The target is an mRNA interferase from Paenibacillus.

Target sequence: MLTAQDTQYRRYDIWFAELSNSSNGSVQKGRRPVLIIQNDIGNRYSPTVQVASVTTAKKKGMPTHVNLDATECGLRTDSIAMMEQVSTISKDQLMWRIGSVPEEYVPMLDRAGMIQFGYVNAW

Starting nanobody, numbered sequentially along the chain: QLQLVESGGGLVQAGGSMRLSCAASRNISSLNLGWHRQAPGKQRELVAKIDDGIITYADSVKGRFTISRDNTKNTVYLQMNSLKVEDTAVYYCAAFDKAIEEQYWGQGTQVTVSS

Predicted structure:
């Protein structure tokens, strides 16, 4: 029996997602990469997942943005994880896994998330 | 571009079996592949997929449906056994080209399970 289904959704994996929801002050709909930011207990047991948006658009540096190298992360194009653009989506909206971040990105993503949610100040 | 064409749908009695095929217009060895379905009045839902070699099934079909692929024929299959009336839906083939991050859908094939 395959056990991959129990670990299918992992924190900091990158997925191609179907975002057809209404606008909430960010990109409204379409198919685009997202970064899973939910803990792995939630990823295993919840029907929903919290994600951060991933974009290829060039941005001014914000403390909540983390650059993702395409080759290192398994992406087509160098991208930016925007840890301030968080949403809760259904697992049914995660269509295809397209990449993941190497371990060296974890501290940067953790810090960007802590800044976004006010646990640390770097503004 | 990629075209996907489903075939094998039709009418079948509950408890029966059916195999769907999805022929691709080009080589599928580098593609992630899947099947979705949409019943009348419901949202389209995942049935099965092969994503980076990992096979996933919807809970409602586990143990009854099997996804497979034949790279030499550029075809993906869905073997459906022990069919239930609740399996009645239009079934869509899906493909994802990870290199260009593009998703493709077939036109769908109707599966009707009668009691």
């Amino acid at each position: 029996m395959l056990t991959a289904q129990d670990t299918q959704y992992r924190r900091y994996d990158i997925w191609f997602a179907e975002l057809s929801n209404s606008s909430n002050g960010s990109v409204q709909k379409g198919r685009r990469p997202v970064l899973i930011i939910q803990n792995d207990i939630g990823n295993r047991y919840s029907p929903t997942v919290q994600v951060a948006s991933v974009t290829t658009a060039k941005k001014k540096g914000m403390p909540t943005h983390v650059n993702l190298d395409a080759t290192e992360c398994g992406l087509r194009t160098d991208s930016i994880a925007m840890m301030e653009q968080v949403s809760t989506i259904s697992k049914d909206q995660l269509m295809w896994r397209i990449g993941s971040v190497p371990e060296e990105y974890v501290p940067m993503l953790d810090r960007a998330g802590m800044i976004q949610f006010g646990y640390v100040n770097a503004w | 571009q990629l075209q996907l064409v489903e075939s094998g749908g039709g009418l079948v009695q509950a408890g029966g079996s059916m195999r769907l095929s999805c022929a691709a217009s080009r080589n599928i060895s580098s593609l992630n592949l899947g099947w979705h379905r949409q019943a009348p009045g419901k949202q389209r839902e995942l049935v099965a997929k092969i994503d980076d070699g990992i096979i996933t099934y919807a809970d409602s079909v586990k143990g009854r449906f099997t996804i497979s692929r034949d790279n030499t024929k550029n075809t993906v299959y869905l073997q459906m056994n022990s069919l239930k009336v609740e399996d009645t839906a239009v079934y869509y083939c899906a493909a994802f080209d990870k290199a260009i991050e593009e998703q493709y859908w077939g036109q769908g094939t109707q599966v009707t399970v009668s009691s």

All structures and outcomes below are computed predictions, plausible but not verified by measurement.

## Trial 1: Asn32 and Gln103

The N32D/Q103A variant is predicted to bind far less strongly than the starting design, which remains the running best. Originally, binder Asn32 in CDR1 rests against target Trp96, while Gln103 in CDR3 hydrogen-bonds to that tryptophan and contacts target Phe16. The variant has no reliable pose. Alanine cannot make the side-chain hydrogen bond, and aspartate would put a charge beside an aromatic ring, so either replacement could be responsible.

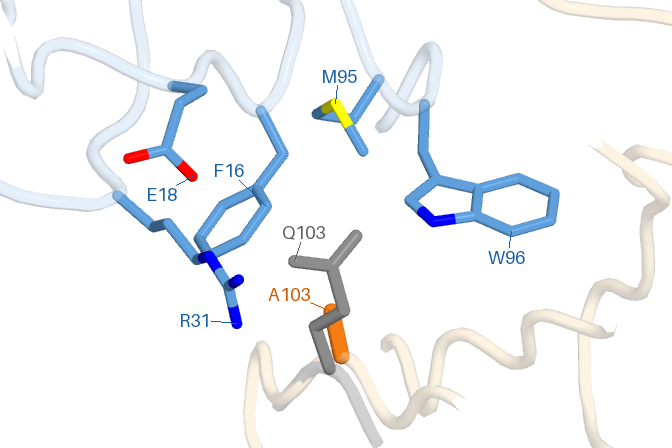
Q103A is shown with the old side chain gray, the new one orange, and target residues including Phe16 and Trp96 blue. Dashes in these pictures mark polar contacts in a single prediction; the text follows the consensus of the predictions, so the two can differ.

## Trial 2: Gly34 and Ile54

With G34K/I54T in place, the binder is predicted to hold the target far more loosely, and both replacements are dropped. Binder Gly34 only grazes target Trp96, and Ile54 in CDR2 has no steady partner. The variant cannot be placed with confidence, possibly because a long, charged lysine does not fit where glycine sits.

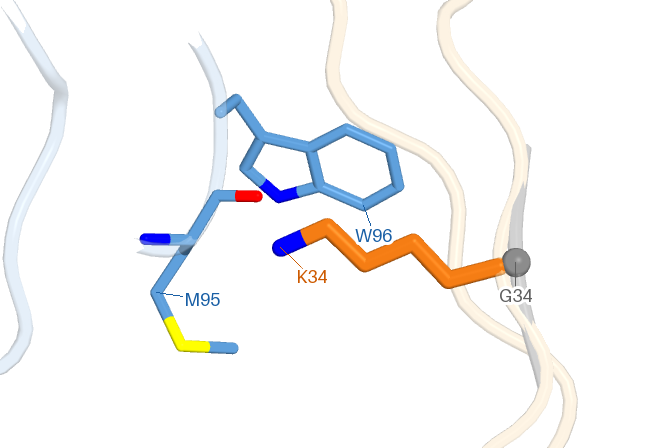
G34K is overlaid on the earlier pose beside target Met95 and Trp96.

## Trial 3: Lys49 and Glu101

For K49W/E101M, the prediction is that binding deteriorates sharply. In the running best, Lys49 in CDR2 hydrogen-bonds to the backbone of target Met95 and lies against Trp96. Glu101 in CDR3 contacts target Arg76 and hydrogen-bonds to its backbone. The variant's pose is uncertain, but the largely nonpolar replacements are probably poor substitutes at these polar contacts.

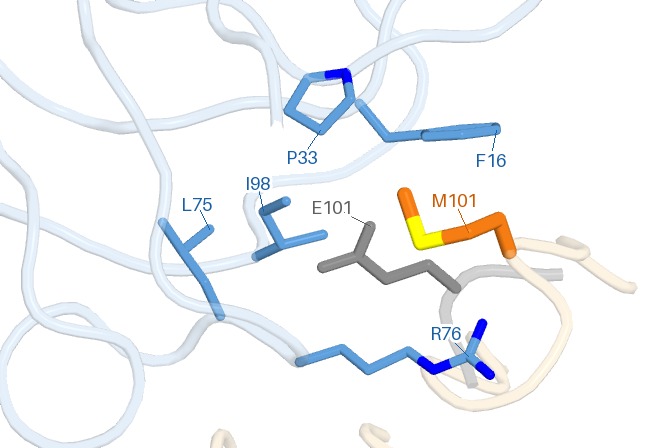
E101M is shown with target Pro33, Leu75, Arg76 and Ile98.

## Trial 4: Phe96 and Ile100

Grafting F96L/I100D onto the running best greatly loosens its predicted grip. Binder Phe96 in CDR3 sits on a hydrophobic patch formed by target strand residues Phe16, Trp96 and Ile98, whereas binder Ile100 only brushes target Arg76. No dependable pose emerges. Leucine may cover the patch less fully than a phenyl ring, although the new aspartate could also contribute.

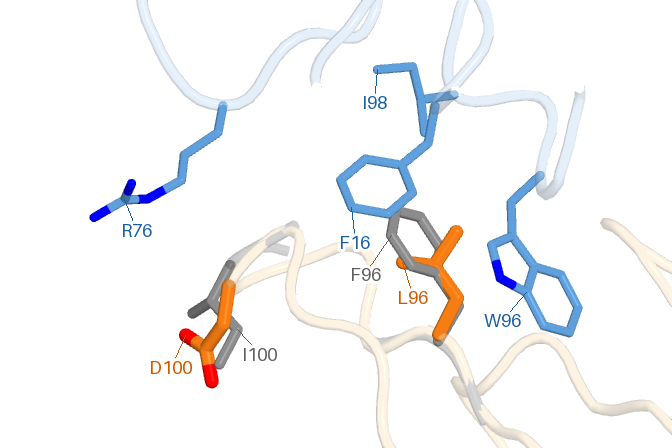
F96L/I100D is overlaid on the earlier pose with target Phe16, Arg76, Trp96 and Ile98.

## Trial 5: Tyr57 and Phe96

The Y57F/F96L variant is expected to bind far less strongly. Binder Tyr57 in CDR2 hydrogen-bonds through its backbone to target Gln5, a contact that phenylalanine could in principle keep. The variant has no trustworthy pose in which to check this. Suspicion falls on the recurring F96L, though it is not tested alone.

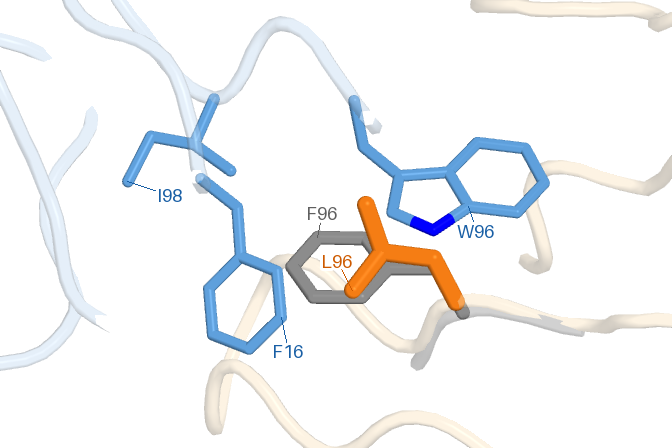
F96L is superimposed on the earlier pose beside target Phe16, Trp96 and Ile98.

## Trial 6: Phe96 and Glu101

Once F96W/E101L is introduced, modelled binding is far looser, and the starting design is retained. The variant's placement is unresolved. Tryptophan keeps the aromatic character of binder Phe96 but may be too bulky for its place on the hydrophobic patch. Leucine cannot reproduce the hydrogen bond from binder Glu101 to the backbone of target Arg76.

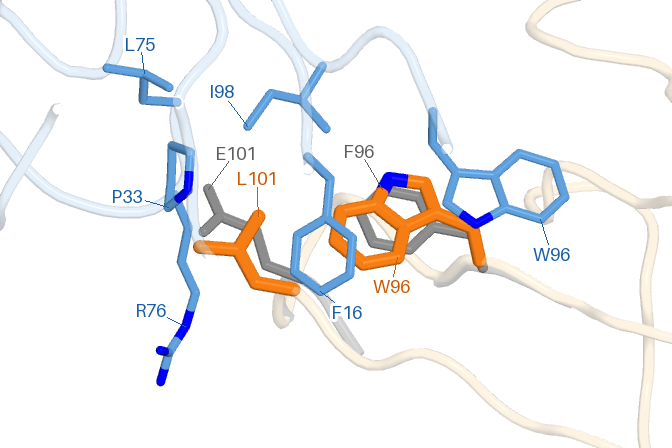
F96W/E101L is overlaid on the earlier pose with target Phe16, Arg76, Trp96 and Ile98.

## Trial 7: Asn32 and Ile55

The computed result for N32G/I55V is that binding improves, and this variant becomes the running best. Binder Gly32 only grazes target Trp96, against which asparagine had packed. Val55 in CDR2 lightly touches target Gln5, where isoleucine had no steady contact. Elsewhere, the backbone of binder Ile100 gains a hydrogen bond to target Arg76. The smaller residues may let the loops settle more favorably, but their contributions cannot be separated.

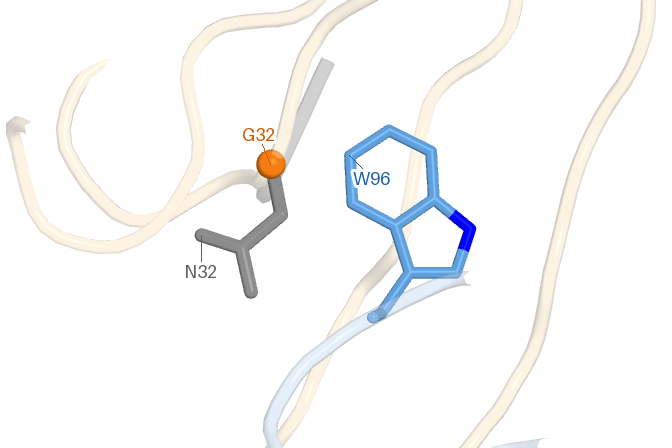
N32G is shown beside target Trp96.

## Trial 8: Gly32 and Gln103

Adding G32S/Q103W to the running best is predicted to weaken its grip severely. Before the change, binder Gln103 both hydrogen-bonds to and rests against target Trp96, which binder Gly32 just reaches. The variant lacks a credible pose. Both replacements add bulk near the same target ring and may crowd it, and tryptophan also removes the glutamine amide.

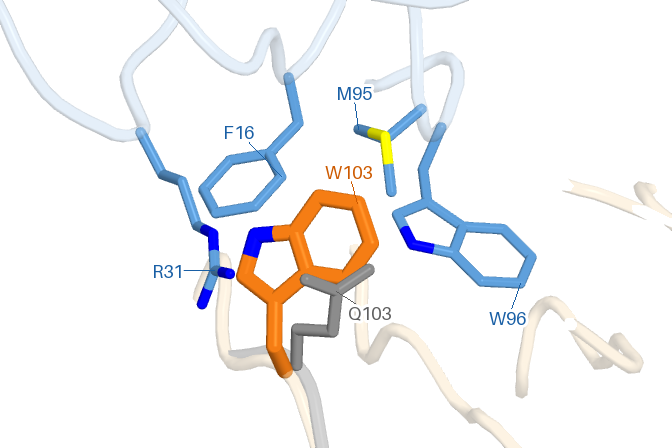
Q103W is superimposed on the earlier pose with target Phe16, Arg31, Met95 and Trp96.

## Trial 9: Lys98 and Glu101

The K98L/E101K variant is expected to bind far less strongly. Binder Lys98 in CDR3 contacts target Ile98 but lies near the like-charged Arg97, so leucine could relieve some repulsion. However, E101K reverses the charge of a residue that engages target Arg76, plausibly creating new repulsion and removing the hydrogen bond to its backbone. No reliable pose is available to distinguish these effects.

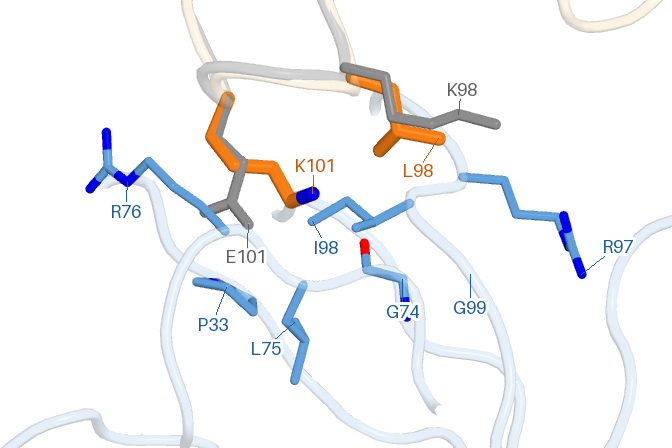
K98L/E101K is overlaid on the earlier pose with target Arg76, Arg97 and Ile98.

## Trial 10: Val55 and Ile100

With V55M/I100F, the binder is expected to hold the target more loosely. Binder Met55 loses valine's light touch on target Gln5. Binder Phe100 keeps the backbone hydrogen bond to target Arg76, but its ring adds no steady contact. The like-charge approach of binder Lys98 to target Arg97 also disappears, which should help, so the contacts do not readily explain the decline.

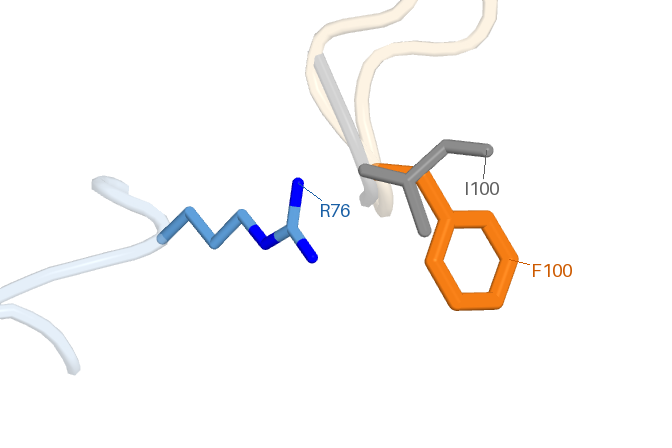
I100F is shown beside target Arg76.

## Trial 11: Thr56 and Tyr57

For T56N/Y57I, predicted binding deteriorates greatly. Binder Asn56 preserves threonine's hydrogen bond to target Gln8, while Ile57 loses tyrosine's marginal contact with target Gln5. Binder Asp51 also loses its hydrogen bond to the backbone of target Arg97, and binder Ile54 leaves target Ala4. These indirect losses suggest that CDR2 shifts as a whole.

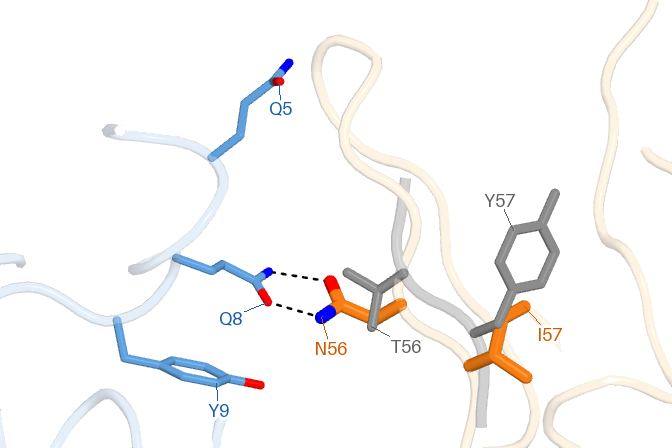
T56N/Y57I is shown with target Gln5, Gln8 and Tyr9.

## Trial 12: Gly32 and Glu101

Grafting G32D/E101L onto the running best greatly loosens its modelled grip. Binder Glu101 had rested against target Arg76 and Ile98 while hydrogen-bonding to the Arg76 backbone. Leucine might preserve the packing but cannot supply that bond, and aspartate in place of binder Gly32 would bring charge toward target Trp96. Both explanations are tentative because the variant has no well-defined pose.

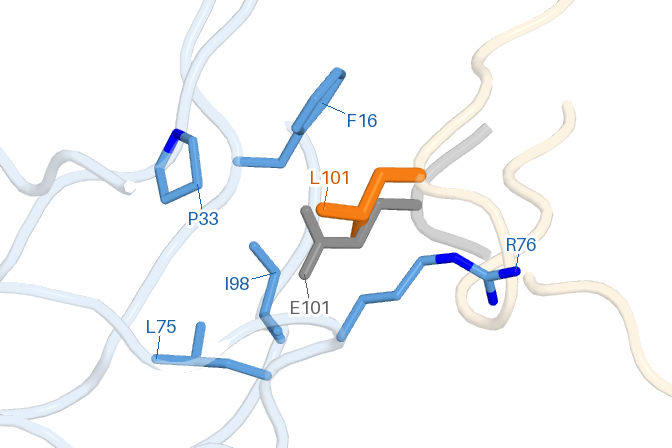
E101L is shown with target Pro33, Leu75, Arg76 and Ile98.

## Trial 13: Ile54 and Phe96

The I54L/F96I variant is predicted to bind far less strongly. In the running best, binder Ile54 contacts Ala4 in a target helix, and binder Phe96 covers target Phe16, Trp96 and Ile98. The variant cannot be positioned reliably. As with the leucine variants at binder position 96, a branched aliphatic side chain may match the patch poorly, though I54L could share the blame.

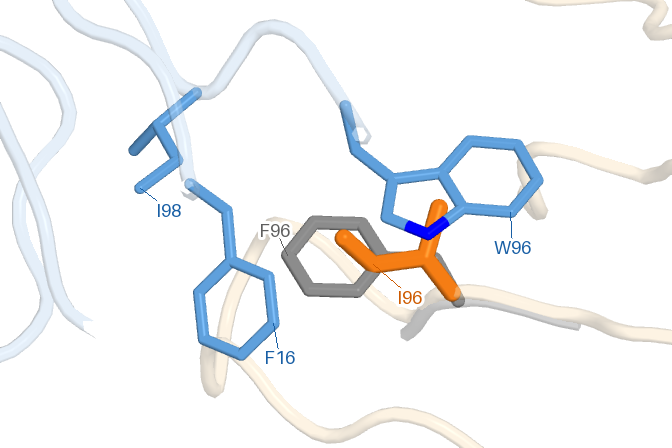
F96I is overlaid on the earlier pose beside target Phe16, Trp96 and Ile98.

## Trial 14: Ile54 and Gln103

Once I54T/Q103V is introduced, computed binding is far looser. No convincing pose is found. Threonine offers target Ala4 less hydrophobic surface than binder Ile54 does. Valine is shorter than binder Gln103 and lacks its amide, so the hydrogen bond to target Trp96 is presumably lost.

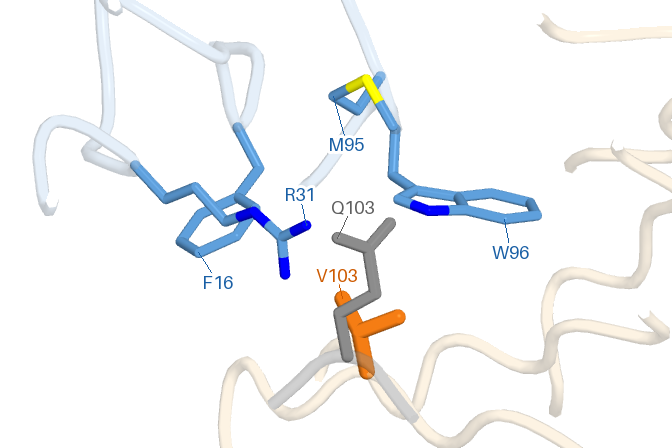
Q103V is shown with target Phe16, Arg31, Met95 and Trp96.

## Trial 15: Leu33 and Asp51

The prediction for L33K/D51Y is that binding deteriorates, so the N32G/I55V design remains the running best. Binder Lys33 in CDR1 skims target Trp96, as leucine did. Tyr51 in CDR2 keeps aspartate's contact with target Trp96 and its hydrogen bond to the Arg97 backbone, and adds packing against Arg97.

Elsewhere, binder Gln103 gains a hydrogen bond to target Glu18, framework Trp105 meets target Met95, and binder Lys98 no longer lies close to target Arg97. However, binder Ile54 leaves target Ala4, and binder Thr56 loses its hydrogen bond to target Gln8. These CDR2 losses may outweigh the gains.

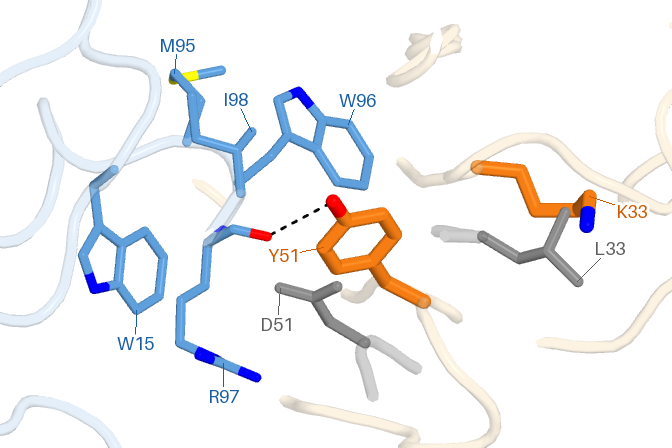
L33K/D51Y is shown with target Met95, Trp96 and Arg97.

## Trial 16: Asp51 and Tyr57

Adding D51W/Y57L to the running best improves its predicted grip, and both replacements are carried forward. Like aspartate, binder Trp51 lies against target Trp96 and hydrogen-bonds to the Arg97 backbone. Binder Leu57 makes a backbone hydrogen bond to target Gln5, which tyrosine only grazed in the preceding best, and binder Ile54 now also contacts Gln5.

Binder Lys98 loses its like-charge approach to target Arg97, while binder Ile100 loses its hydrogen bond to target Arg76. An uncharged indole may suit the surface around target Trp96, and leucine may seat CDR2 better against the helix, but neither effect is isolated.

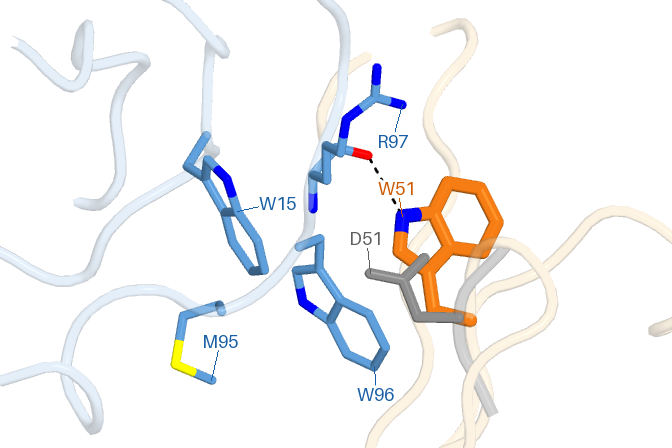
D51W is shown with target Trp15, Met95, Trp96 and Arg97.

## Trial 17: Thr56 and Leu57

The T56Y/L57H variant is predicted to bind less strongly and is not kept. Binder Tyr56 still contacts target Gln5 but lacks threonine's hydrogen bond to Gln8, while binder His57 retains the backbone bond to Gln5. Binder Lys49 loses a hydrogen bond to the backbone of target Leu94, and binder Ile54 leaves Gln5. Recovering the bond between binder Ile100 and target Arg76 apparently does not compensate.

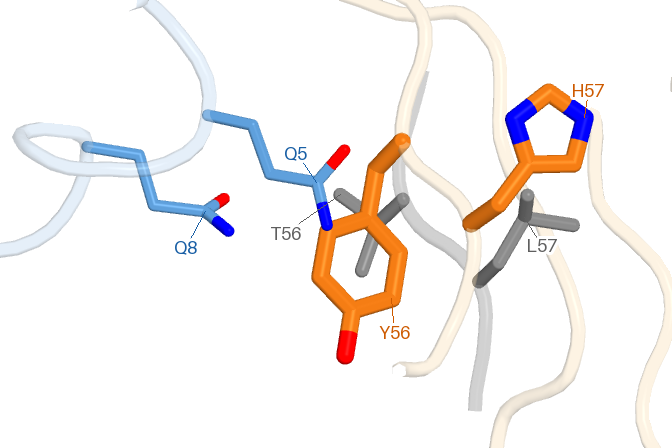
T56Y/L57H is shown with target Gln5 and Gln8.

## Final design and target preferences

The overall best design comes from trial 16 and carries N32G/D51W/I55V/Y57L. It is predicted to bind far better than the starting design, with moderate confidence in the modelled interface.

Final sequence: QLQLVESGGGLVQAGGSMRLSCAASRNISSLGLGWHRQAPGKQRELVAKIWDGIVTLADSVKGRFTISRDNTKNTVYLQMNSLKVEDTAVYYCAAFDKAIEEQYWGQGTQVTVSS

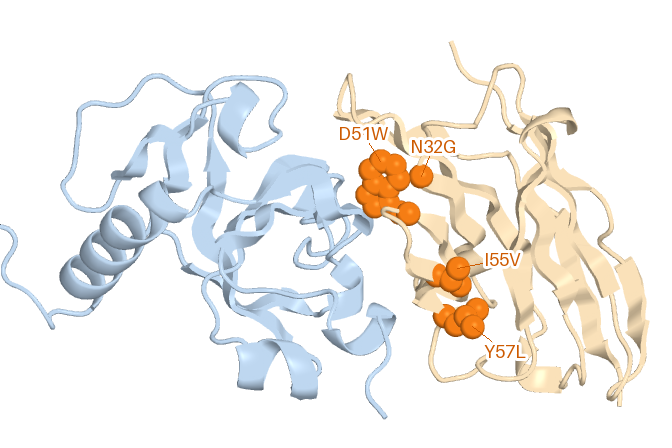
The final complex shows the target in pale blue, the binder in pale orange, and side chains that differ from the start as orange spheres.

The predictions favor a binder that covers the hydrophobic patch of target Phe16, Trp96 and Ile98 and surrounds it with hydrogen bonds, often to the target backbone. Because replacements come in pairs, preferences at individual positions remain inferences.

In CDR3, the favored residues are Phe96 on the patch, Glu101 bonding to the backbone of target Arg76, and Gln103 offering an amide to target Trp96. Binder Lys98 adds packing and a hydrogen bond at target Ile98.

In CDR2, the long Lys49 reaches the backbone of target Leu94 and Met95, the aromatic Trp51 lies against target Trp96, and the acidic Asp52, never varied, forms a salt bridge with target Arg97. Binder Ile54, Thr56 and Leu57 engage target Gln5 and Gln8 through aliphatic packing, a small polar side chain and a backbone hydrogen bond, respectively. Small residues appear to suit binder positions 32, 34 and 55.

The predictions argue against replacing binder Phe96 with aliphatic or larger residues, making Lys49, Glu101 or Gln103 hydrophobic, reversing the charge of Glu101, or adding bulk or charge to CDR1 beside target Trp96. They also disfavor gaining contacts elsewhere at the cost of CDR2's hold on the target's N-terminal segment.